# Designing a minibinder against an archaeal amino acid kinase

The target is an amino acid kinase from Archaea.

Target sequence: MYSAVVKVGGSLARSKSTLKRLCSKLSDLGRRYLLLLVPGGGSFADEVRRAYSRFNLSDDTAHWMALMAMNQFGLMLAELAGVEATETISGDRTVVFLPFKLIFESDPFPHSWDVTSDSVAAYVAWRAGASRVILLKDVDGVFSADPKRHSNARLLKNVKASDLAALDVSTSVDPFLPKLVGKYGVEVWVINGKHPERLEKLLAEGRTLGTKIH

Starting binder sequence: NRAEIIREYAEEFREDHRELQEDFERDMRIYEDDEEYREEIIADYQTDVRSMFEMFLDDVENVDERLLR

This is the structural model for those sequences.
Amino acid sequence: MYSAVVKVGGSLARSKSTLKRLCSKLSDLGRRYLLLLVPGGGSFADEVRRAYSRFNLSDDTAHWMALMAMNQFGLMLAELAGVEATETISGDRTVVFLPFKLIFESDPFPHSWDVTSDSVAAYVAWRAGASRVILLKDVDGVFSADPKRHSNARLLKNVKASDLAALDVSTSVDPFLPKLVGKYGVEVWVINGKHPERLEKLLAEGRTLGTKIH
Amino acid sequence: NRAEIIREYAEEFREDHRELQEDFERDMRIYEDDEEYREEIIADYQTDVRSMFEMFLDDVENVDERLLR
């Protein structure tokens, strides 16, 4: 059984140093824990958004293109972390999971930009029988308000998924994920991947600086 | 050439280190009232700086391999 599904947010690739340090830590942790790594879309998904807008592509086409973008970022992560990329969930080794084939075949989501790699990671966790999803972002977690716009914003240590609807949707997770937390019975953590030690602490101790969504 | 690549690595290290220090200083202000988080942030910073320096040294050590690509 996987210790966790770990989603690597695409924004973590904006800094070469950040992504390389994270992948080095993922390599080490992947030898000590059984991890199922799920890629974000990265700059590849940004190009999908540009094409979607420029050519007025359908939501269906954009949905599949965005999943292919996750596969592209996933191949990059697999090389940097020194682990296998695969389209199958075997449960016997740490891998980067390439989600396009699974999602295309099962088609579990509305074809909407409300669904991103966060929701894909939760679905993959459910399919893999993993109860913990760790979302690596470029922010510390879910805040009570946008900390760039509000000086009194506070990091929320624990949040019920049902309470996320009362927060600004742009705060930390895609809008579809809260529905999946309850449906799949997964525990979701949002932590800052710029500090890979937080992932290690979470796996070893069951808590770290960040947000637990339940 | 080799010297030019090493200068690139040094410039990247200096910029990354500056950003890390700025993030650290901001985080210490954000979490000033949370002793547990402040301790975690300090430990993270110490580890991040060490990791960043080790990565820089590794890049320099493997510069000839990069030249062959």
């Amino acid at each position: 059984m996987y210790s966790a599904v770990v989603k690597v947010g695409g924004s973590l690739a904006r800094s070469k140093s950040t992504l390389k340090r994270l992948c080095s830590k993922l390599s080490d942790l992947g030898r000590r824990y059984l991890l199922l790594l799920v890629p974000g879309g990265g700059s590849f998904a940004d190009e999908v958004r540009r094409a979607y807008s420029r050519f007025n592509l359908s939501d269906d086409t954009a949905h599949w293109m965005a999943l292919m973008a996750m596969n592209q970022f996933g191949l990059m992560l697999a090389e940097l972390a020194g682990v296998e990329a695969t389209e199958t969930i075997s449960g016997d080794r740490t891998v980067v999971f390439l989600p396009f084939k699974l999602i295309f075949e099962s088609d579990p989501f509305p074809h909407s930009w409300d669904v991103t790699s966060d929701s894909v990671a939760a679905y993959v966790a459910w399919r893999a029988g993993a109860s913990r999803v760790i979302l690596l972002k470029d922010v510390d977690g879910v805040f009570s308000a946008d900390p760039k716009r509000h000086s009194n914003a506070r990091l929320l240590k624990n949040v019920k998924a049902s309470d996320l609807a009362a927060l600004d949707v742009s705060t930390s997770v895609d809008p579809f994920l809260p529905k999946l937390v309850g449906k799949y019975g997964v525990e979701v953590w949002v932590i800052n991947g710029k500090h890979p030690e937080r992932l290690e602490k979470l796996l070893a101790e069951g808590r770290t600086l960040g947000t637990k969504i339940h | 050439n080799r010297a030019e690549i090493i200068r690139e690595y040094a410039e990247e290290f200096r910029e990354d280190h500056r950003e890390l220090q700025e993030d650290f200083e901001r985080d210490m202000r954000i979490y000033e009232d949370d002793e547990e988080y402040r301790e975690e942030i300090i430990a993270d910073y110490q580890t991040d700086v060490r990791s960043m320096f080790e990565m820089f040294l590794d890049d320099v050590e493997n510069v000839d391999e990069r030249l062959l690509r």

All structures and binding outcomes here are computational predictions, and none has been measured.

## Charged contacts along the two helices

The first mutant has alanine in place of Glu12, arginine in place of Tyr31, glutamine in place of Glu40 and tyrosine in place of Asp48. These binder residues originally reach, in order, the target's Lys16; Asp140 and Leu155; Lys201, Thr208 and Leu209; and Arg21 and His195. Predicted binding is far down against the starting design. No reliable pose emerges, possibly because acids that pair with basic target residues are gone.

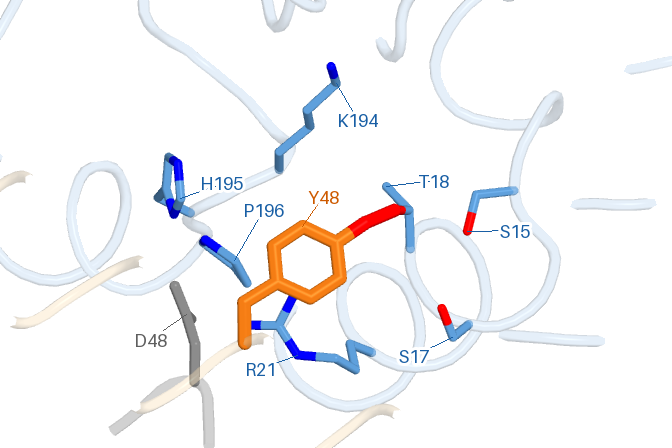
Tyrosine in place of Asp48 near the target's Arg21 and His195, with the old side chain gray, the new one orange and target residues blue. Throughout, dashed lines are the polar contacts of just the one model drawn; the discussion ignores those that don't recur across predictions.

Next come tryptophan in place of Glu12, arginine in place of Ile41, serine in place of Asp48 and tyrosine in place of Met55. Ile41 rests on the target's Leu209, and Met55 on Ser17, Lys20 and Arg21. Bearing these replacements, the binder is predicted to bind much less strongly. Its placement is uncertain, but trading acids away while adding arginine plausibly suits this basic surface poorly.

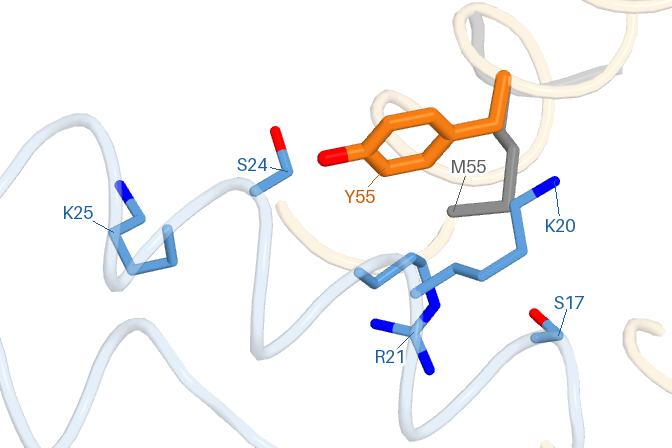
Tyrosine in place of Met55, overlaid on the earlier pose near the target's Ser17, Lys20 and Arg21.

Another mutant alters the second helix: leucine in place of Ile41, glutamine in place of Asp44, lysine in place of Thr47 and serine in place of Asp48. Asp44 forms a salt bridge with the target's Arg198, and Thr47 touches Glu197. Modelled affinity is greatly diminished. Gln44 hydrogen-bonds to the target's His195 and Glu197, but the binder shifts and loses salt bridges to Lys157 and Arg207. Neutralizing the central aspartates may loosen the whole arrangement.

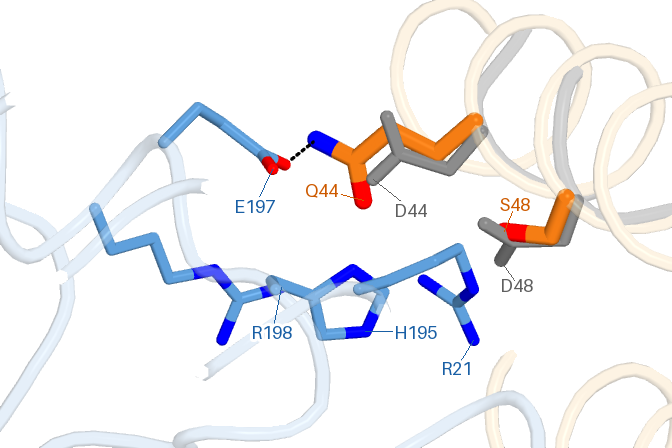
Glutamine in place of Asp44 and serine in place of Asp48 near the target's Arg21, His195 and Arg198, with the old binder overlaid on the new pose.

## The face of the second helix

Now consider leucine in place of each of Glu40, Met52 and Met55. Glu40 pairs with the target's Lys201 and hydrogen-bonds to Thr208 and the Leu209 backbone; Met52 only grazes Ser17 and Arg21, which Met55 also contacts. After these replacements, the binder is expected to gain affinity, and this mutant becomes the running best. Leu40 lies against the target's Arg198, Lys201 and Leu209, Leu52 against Arg21, and Leu55 against Ser17 and Lys20. The binder's Ser51 gains a hydrogen bond to Arg21. Lysine and arginine have long hydrocarbon stems, which the leucines probably cover well, though their individual contributions are unknown.

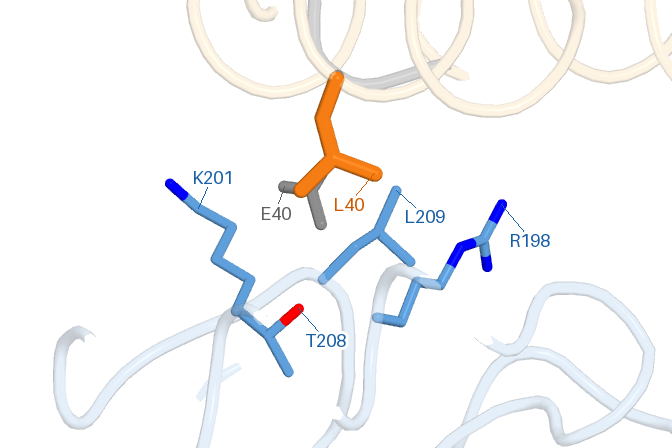
Leucine in place of Glu40 beside the target's Arg198, Lys201, Thr208 and Leu209.

With these leucines carried forward, the next mutant has proline in place of Asp16, lysine in place of Leu20 and threonine in place of Asp44. The old residues hydrogen-bond to the target's Ser17, brush Arg21 and pair with Arg198, respectively. Computed binding is sharply down against the running best, with no dependable pose. Proline may disrupt the first helix, and threonine cannot supply the lost charge.

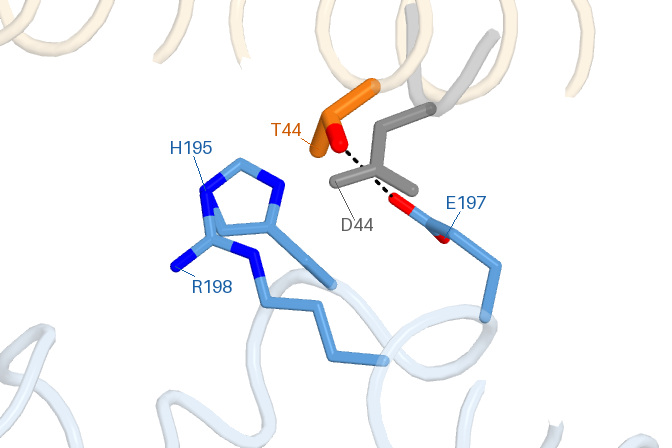
Threonine in place of Asp44 near the target's His195, Glu197 and Arg198.

The following mutant has leucine in place of Tyr37, leucine in place of Asp44 and isoleucine in place of Asp48. Tyr37 spans the target's Leu155, Lys157 and Leu209, while the aspartates pair with Arg198 and Arg21. So altered, the binder is predicted to bind far more weakly. The model cannot place it reliably; hydrocarbon at positions 44 and 48 may leave those arginines without charge partners.

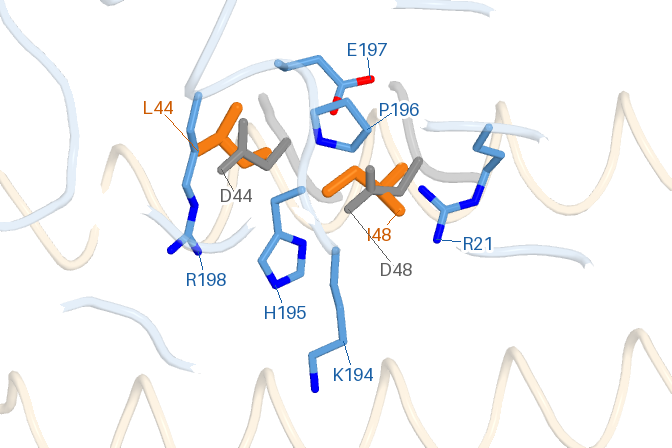
Leucine in place of Asp44 and isoleucine in place of Asp48 near the target's Arg21, His195 and Arg198.

## The binder's turn and the patch around the target's Arg21

One mutant combines serine in place of Tyr31, asparagine in place of Asp34, aspartate in place of Glu36 and lysine in place of Leu55. Tyr31 hydrogen-bonds to the target's Asp140 and covers Leu155 and Leu209. Asp34, in the turn, pairs with the target's Lys157, Glu36 pairs with Arg207, and Leu55 meets Ser17 and Lys20. Predicted affinity is severely diminished, and the pose is unresolved. Likely costs include the missing aromatic ring and a new positive charge beside the target's Lys20.

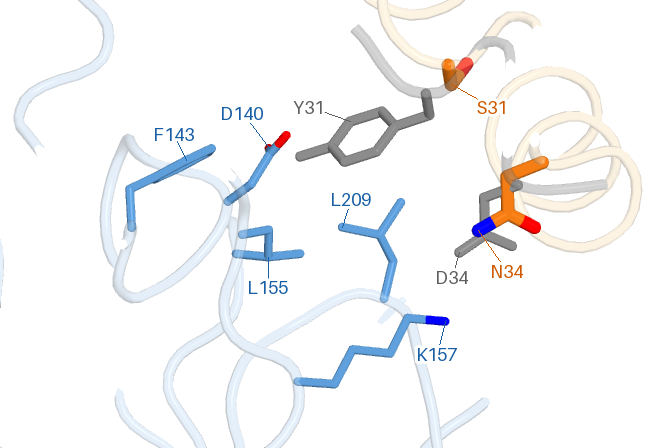
Serine in place of Tyr31 and asparagine in place of Asp34, overlaid on the earlier pose near the target's Asp140, Leu155 and Lys157.

The next set is leucine in place of Arg14, methionine in place of Ile30, alanine in place of Thr47 and lysine in place of Ser51. Arg14 and Ile30 have no lasting target contact, Thr47 skims the target's Glu197, and Ser51 bonds to Arg21. Afterward, the binder shows approximate parity in predicted affinity with the running best, which stays unchanged. Met30 reaches the target's Phe143, Ala47 touches Glu197, and Lys51 lies along Arg21 and hydrogen-bonds to Ser24. The binder's Leu55 loses its contact with Ser17, so small gains and losses may cancel.

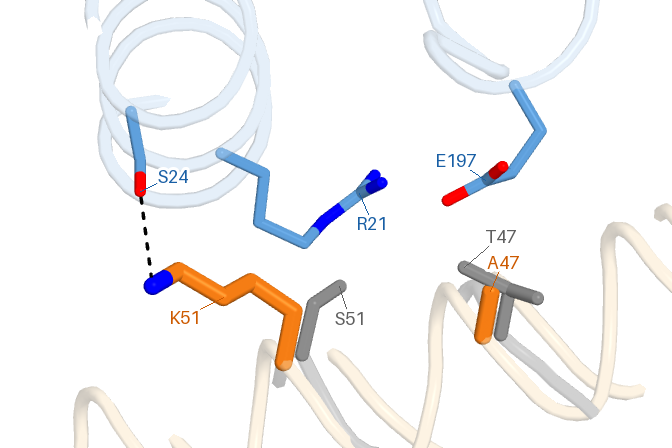
Lysine in place of Ser51 and alanine in place of Thr47 near the target's Arg21, Ser24 and Glu197.

Then come asparagine in place of Glu36, threonine in place of Asp48 and tryptophan in place of Leu52. Glu36 engages the target's Arg207, and the other two engage Arg21. Expected binding is far down. Thr48 keeps the hydrogen bond to the target's His195 and Trp52 still covers Arg21, but Asn36 has no stable partner and the binder moves. Hydrogen bonding alone seems a poor substitute for the charge pairs.

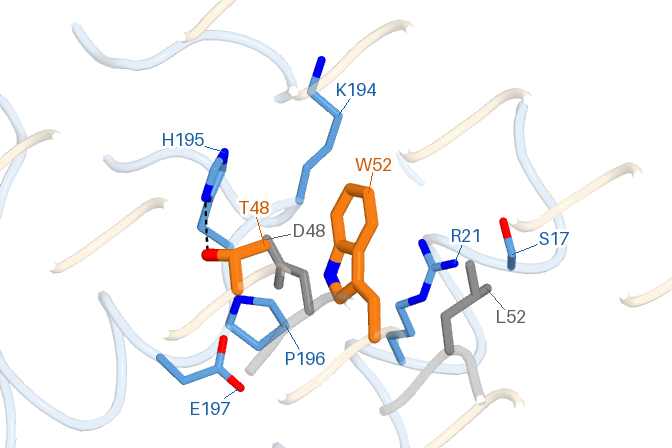
Threonine in place of Asp48 and tryptophan in place of Leu52 near the target's Arg21 and His195.

Another mutant has lysine in place of Glu12, methionine in place of Tyr31, lysine in place of Glu36 and isoleucine in place of Leu52. The old partners include the target's Lys16, Asp140, Arg207 and Arg21, respectively. Bearing these replacements, the binder is modelled to bind much less strongly. No trustworthy pose results, and the charge reversals probably turn attraction into repulsion.

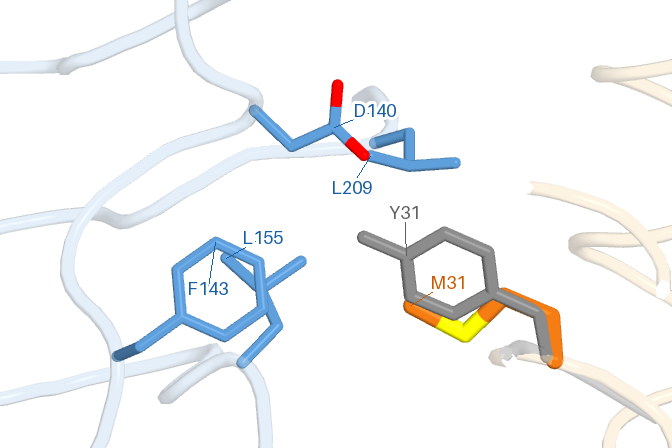
Methionine in place of Tyr31, overlaid on the earlier pose near the target's Asp140, Leu155 and Leu209.

## The middle of the interface

Consider serine in place of Asp16, lysine in place of Leu20, and tyrosine in place of both Leu40 and Asp44. The first pair touches the target's Ser17 and Arg21, and the second meets Arg198. Computed affinity is markedly diminished. In a shifted pose, Lys20 of the binder hydrogen-bonds around the target's Ser17, and both tyrosines reach His195, but salt bridges to Lys157 and Arg207 disappear. The bulky rings may force a poorer fit despite their new contacts.

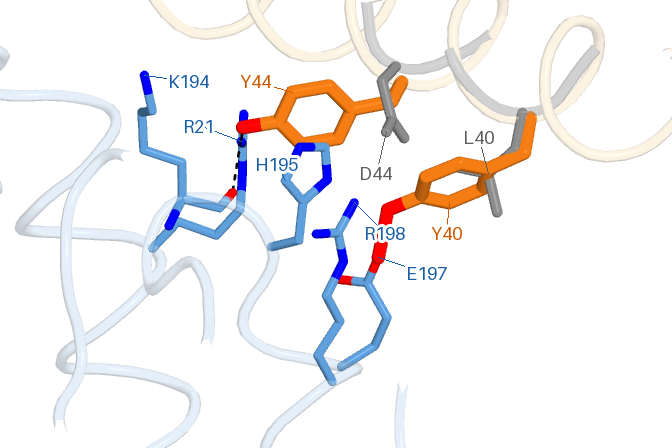
Tyrosine in place of Leu40 and Asp44 near the target's His195, Glu197 and Arg198, with the old binder overlaid on the new pose.

Next are arginine in place of Glu12, tryptophan in place of Asp27 and lysine in place of Asp48. Glu12 and Asp48 pair with the target's Lys16 and Arg21, while Asp27 sits near the similarly charged Asp140. After these replacements, the binder shows a large predicted loss in affinity. The pose moves: Trp27 finds the target's Leu155, but Arg12 is unpartnered and Lys48 approaches Arg198. The reversed charges probably outweigh any relief near Asp140.

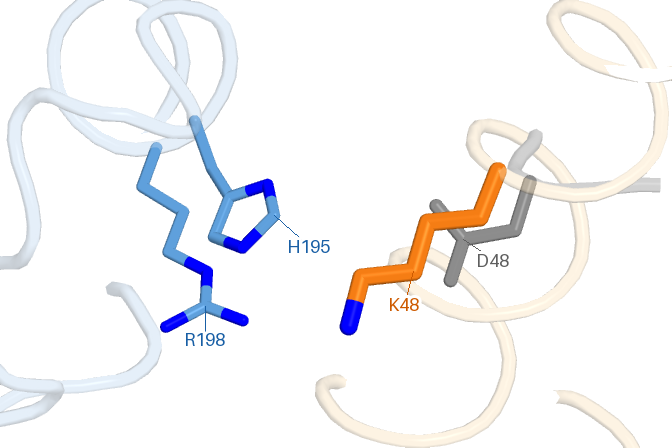
Lysine in place of Asp48 near the target's His195 and Arg198, with the old binder overlaid on the new pose.

## Around the target's Leu155, Glu197 and Leu209

This mutant has phenylalanine in place of Tyr31, lysine in place of Glu36 and leucine in place of Ile41, whose partners include the target's Asp140, Arg207 and Leu209, respectively. Predicted binding is steeply down, without a credible pose. Phenylalanine lacks the hydroxyl for hydrogen bonding, though the charge reversal could matter as much.

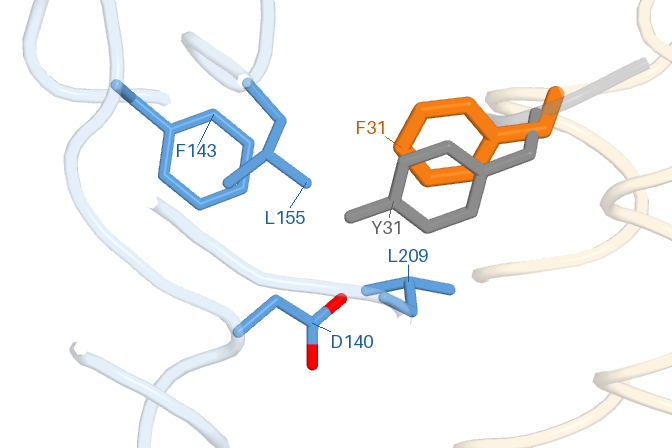
Phenylalanine in place of Tyr31, overlaid on the earlier pose near the target's Asp140, Leu155 and Leu209.

A related mutant has tyrosine in place of Asp27, phenylalanine in place of Tyr31 and glutamate in place of Ser51. Asp27 and Tyr31 face the target's Asp140, and Ser51 faces Arg21. With these replacements, the binder is expected to bind far less strongly. Its pose is again uncertain. Suspicion returns to the missing hydroxyl, although crowding by Tyr27 is also possible.

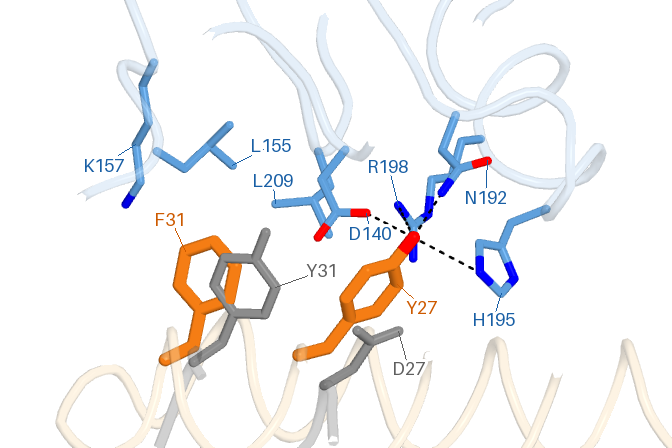
Phenylalanine in place of Tyr31 and tyrosine in place of Asp27 near the target's Asp140, Leu155 and Arg198.

Now take glutamate in place of Arg18, isoleucine in place of Leu20, tryptophan in place of Arg26 and leucine in place of Ala43. Of these, only Leu20 touches the target, lightly, at Arg21. Modelled affinity is improved, and this mutant becomes the running best. Leu43 settles against the target's Glu197, and the binder's Glu36 adds a salt bridge to Lys201 while nearing Glu205. The binder's Ser51 loses its hydrogen bond, Ile20 remains marginal, and Glu18 and Trp26 make no lasting contact. Added packing and reduced positive charge may both help, but neither is tested alone.

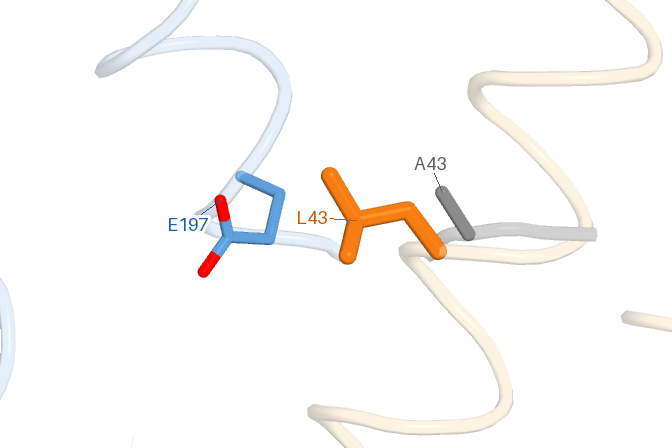
Leucine in place of Ala43 beside the target's Glu197.

Built on that design, the next mutant has phenylalanine in place of Tyr37, alanine in place of Asp44 and methionine in place of Leu52. The old residues contact the target's Leu155, Lys157 and Leu209; His195 and Arg198; and Arg21. After these replacements, the binder shows a large computed loss in affinity. Phe37 moves toward the target's Lys201 and Thr208, Ala44 meets Glu197, and Met52 makes only glancing contact. The binder's Leu40 and Leu43 also lose packing, suggesting that the replaced residues help seat the second helix.

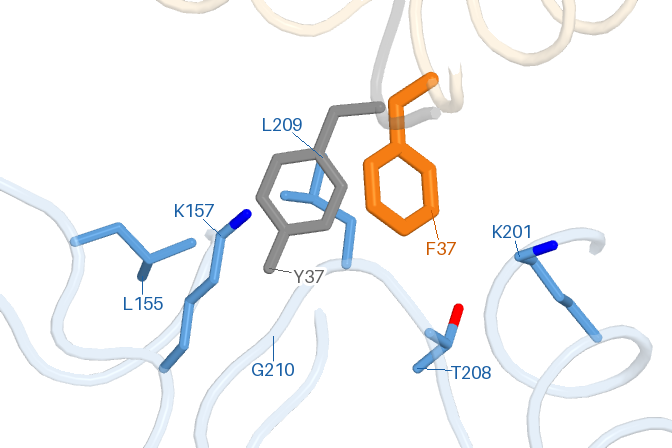
Phenylalanine in place of Tyr37 near the target's Leu155, Lys157, Lys201 and Leu209.

## What this target wants from a binder

The best design carries Glu18, Ile20, Trp26, Leu40, Leu43, Leu52 and Leu55. It has a confidently modelled interface and is predicted to bind far better than the start.

Final binder sequence: NRAEIIREYAEEFREDHEEIQEDFEWDMRIYEDDEEYRELIILDYQTDVRSLFELFLDDVENVDERLLR

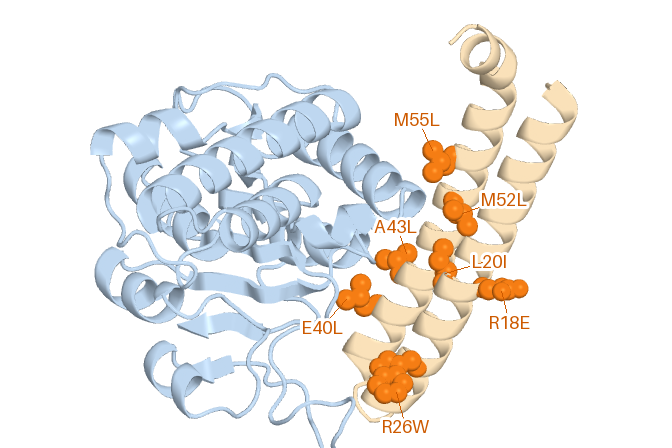
The final complex, with the target pale blue, the binder pale orange and side chains that differ from the start as orange spheres.

The predictions favor an acidic binder facing this largely basic site. Asp44 and Asp48 occupy the center, pairing with the target's Arg198 and Arg21 on either side of His195. Around them, the binder's Glu12, Asp23, Asp34, Glu36 and Asp59 meet the target's Lys16, Lys194, Lys157, Arg207 and Lys20, respectively.

They also favor tyrosines at binder positions 31 and 37, covering the target's Leu155 and Leu209, with Tyr31 hydrogen-bonding to Asp140. Ile41 adds packing on the target's Leu209, and leucines at 40, 43, 52 and 55 cover nearby side chains, including the stems of charged ones. Positions 14, 30, 47 and 51 appear more tolerant.

The predictions argue against neutralizing the central aspartates, reversing the charge at 12, 36 or 48, replacing either tyrosine, or putting proline in the first helix. Because every mutant combines several replacements, these preferences are inferences from recurring patterns.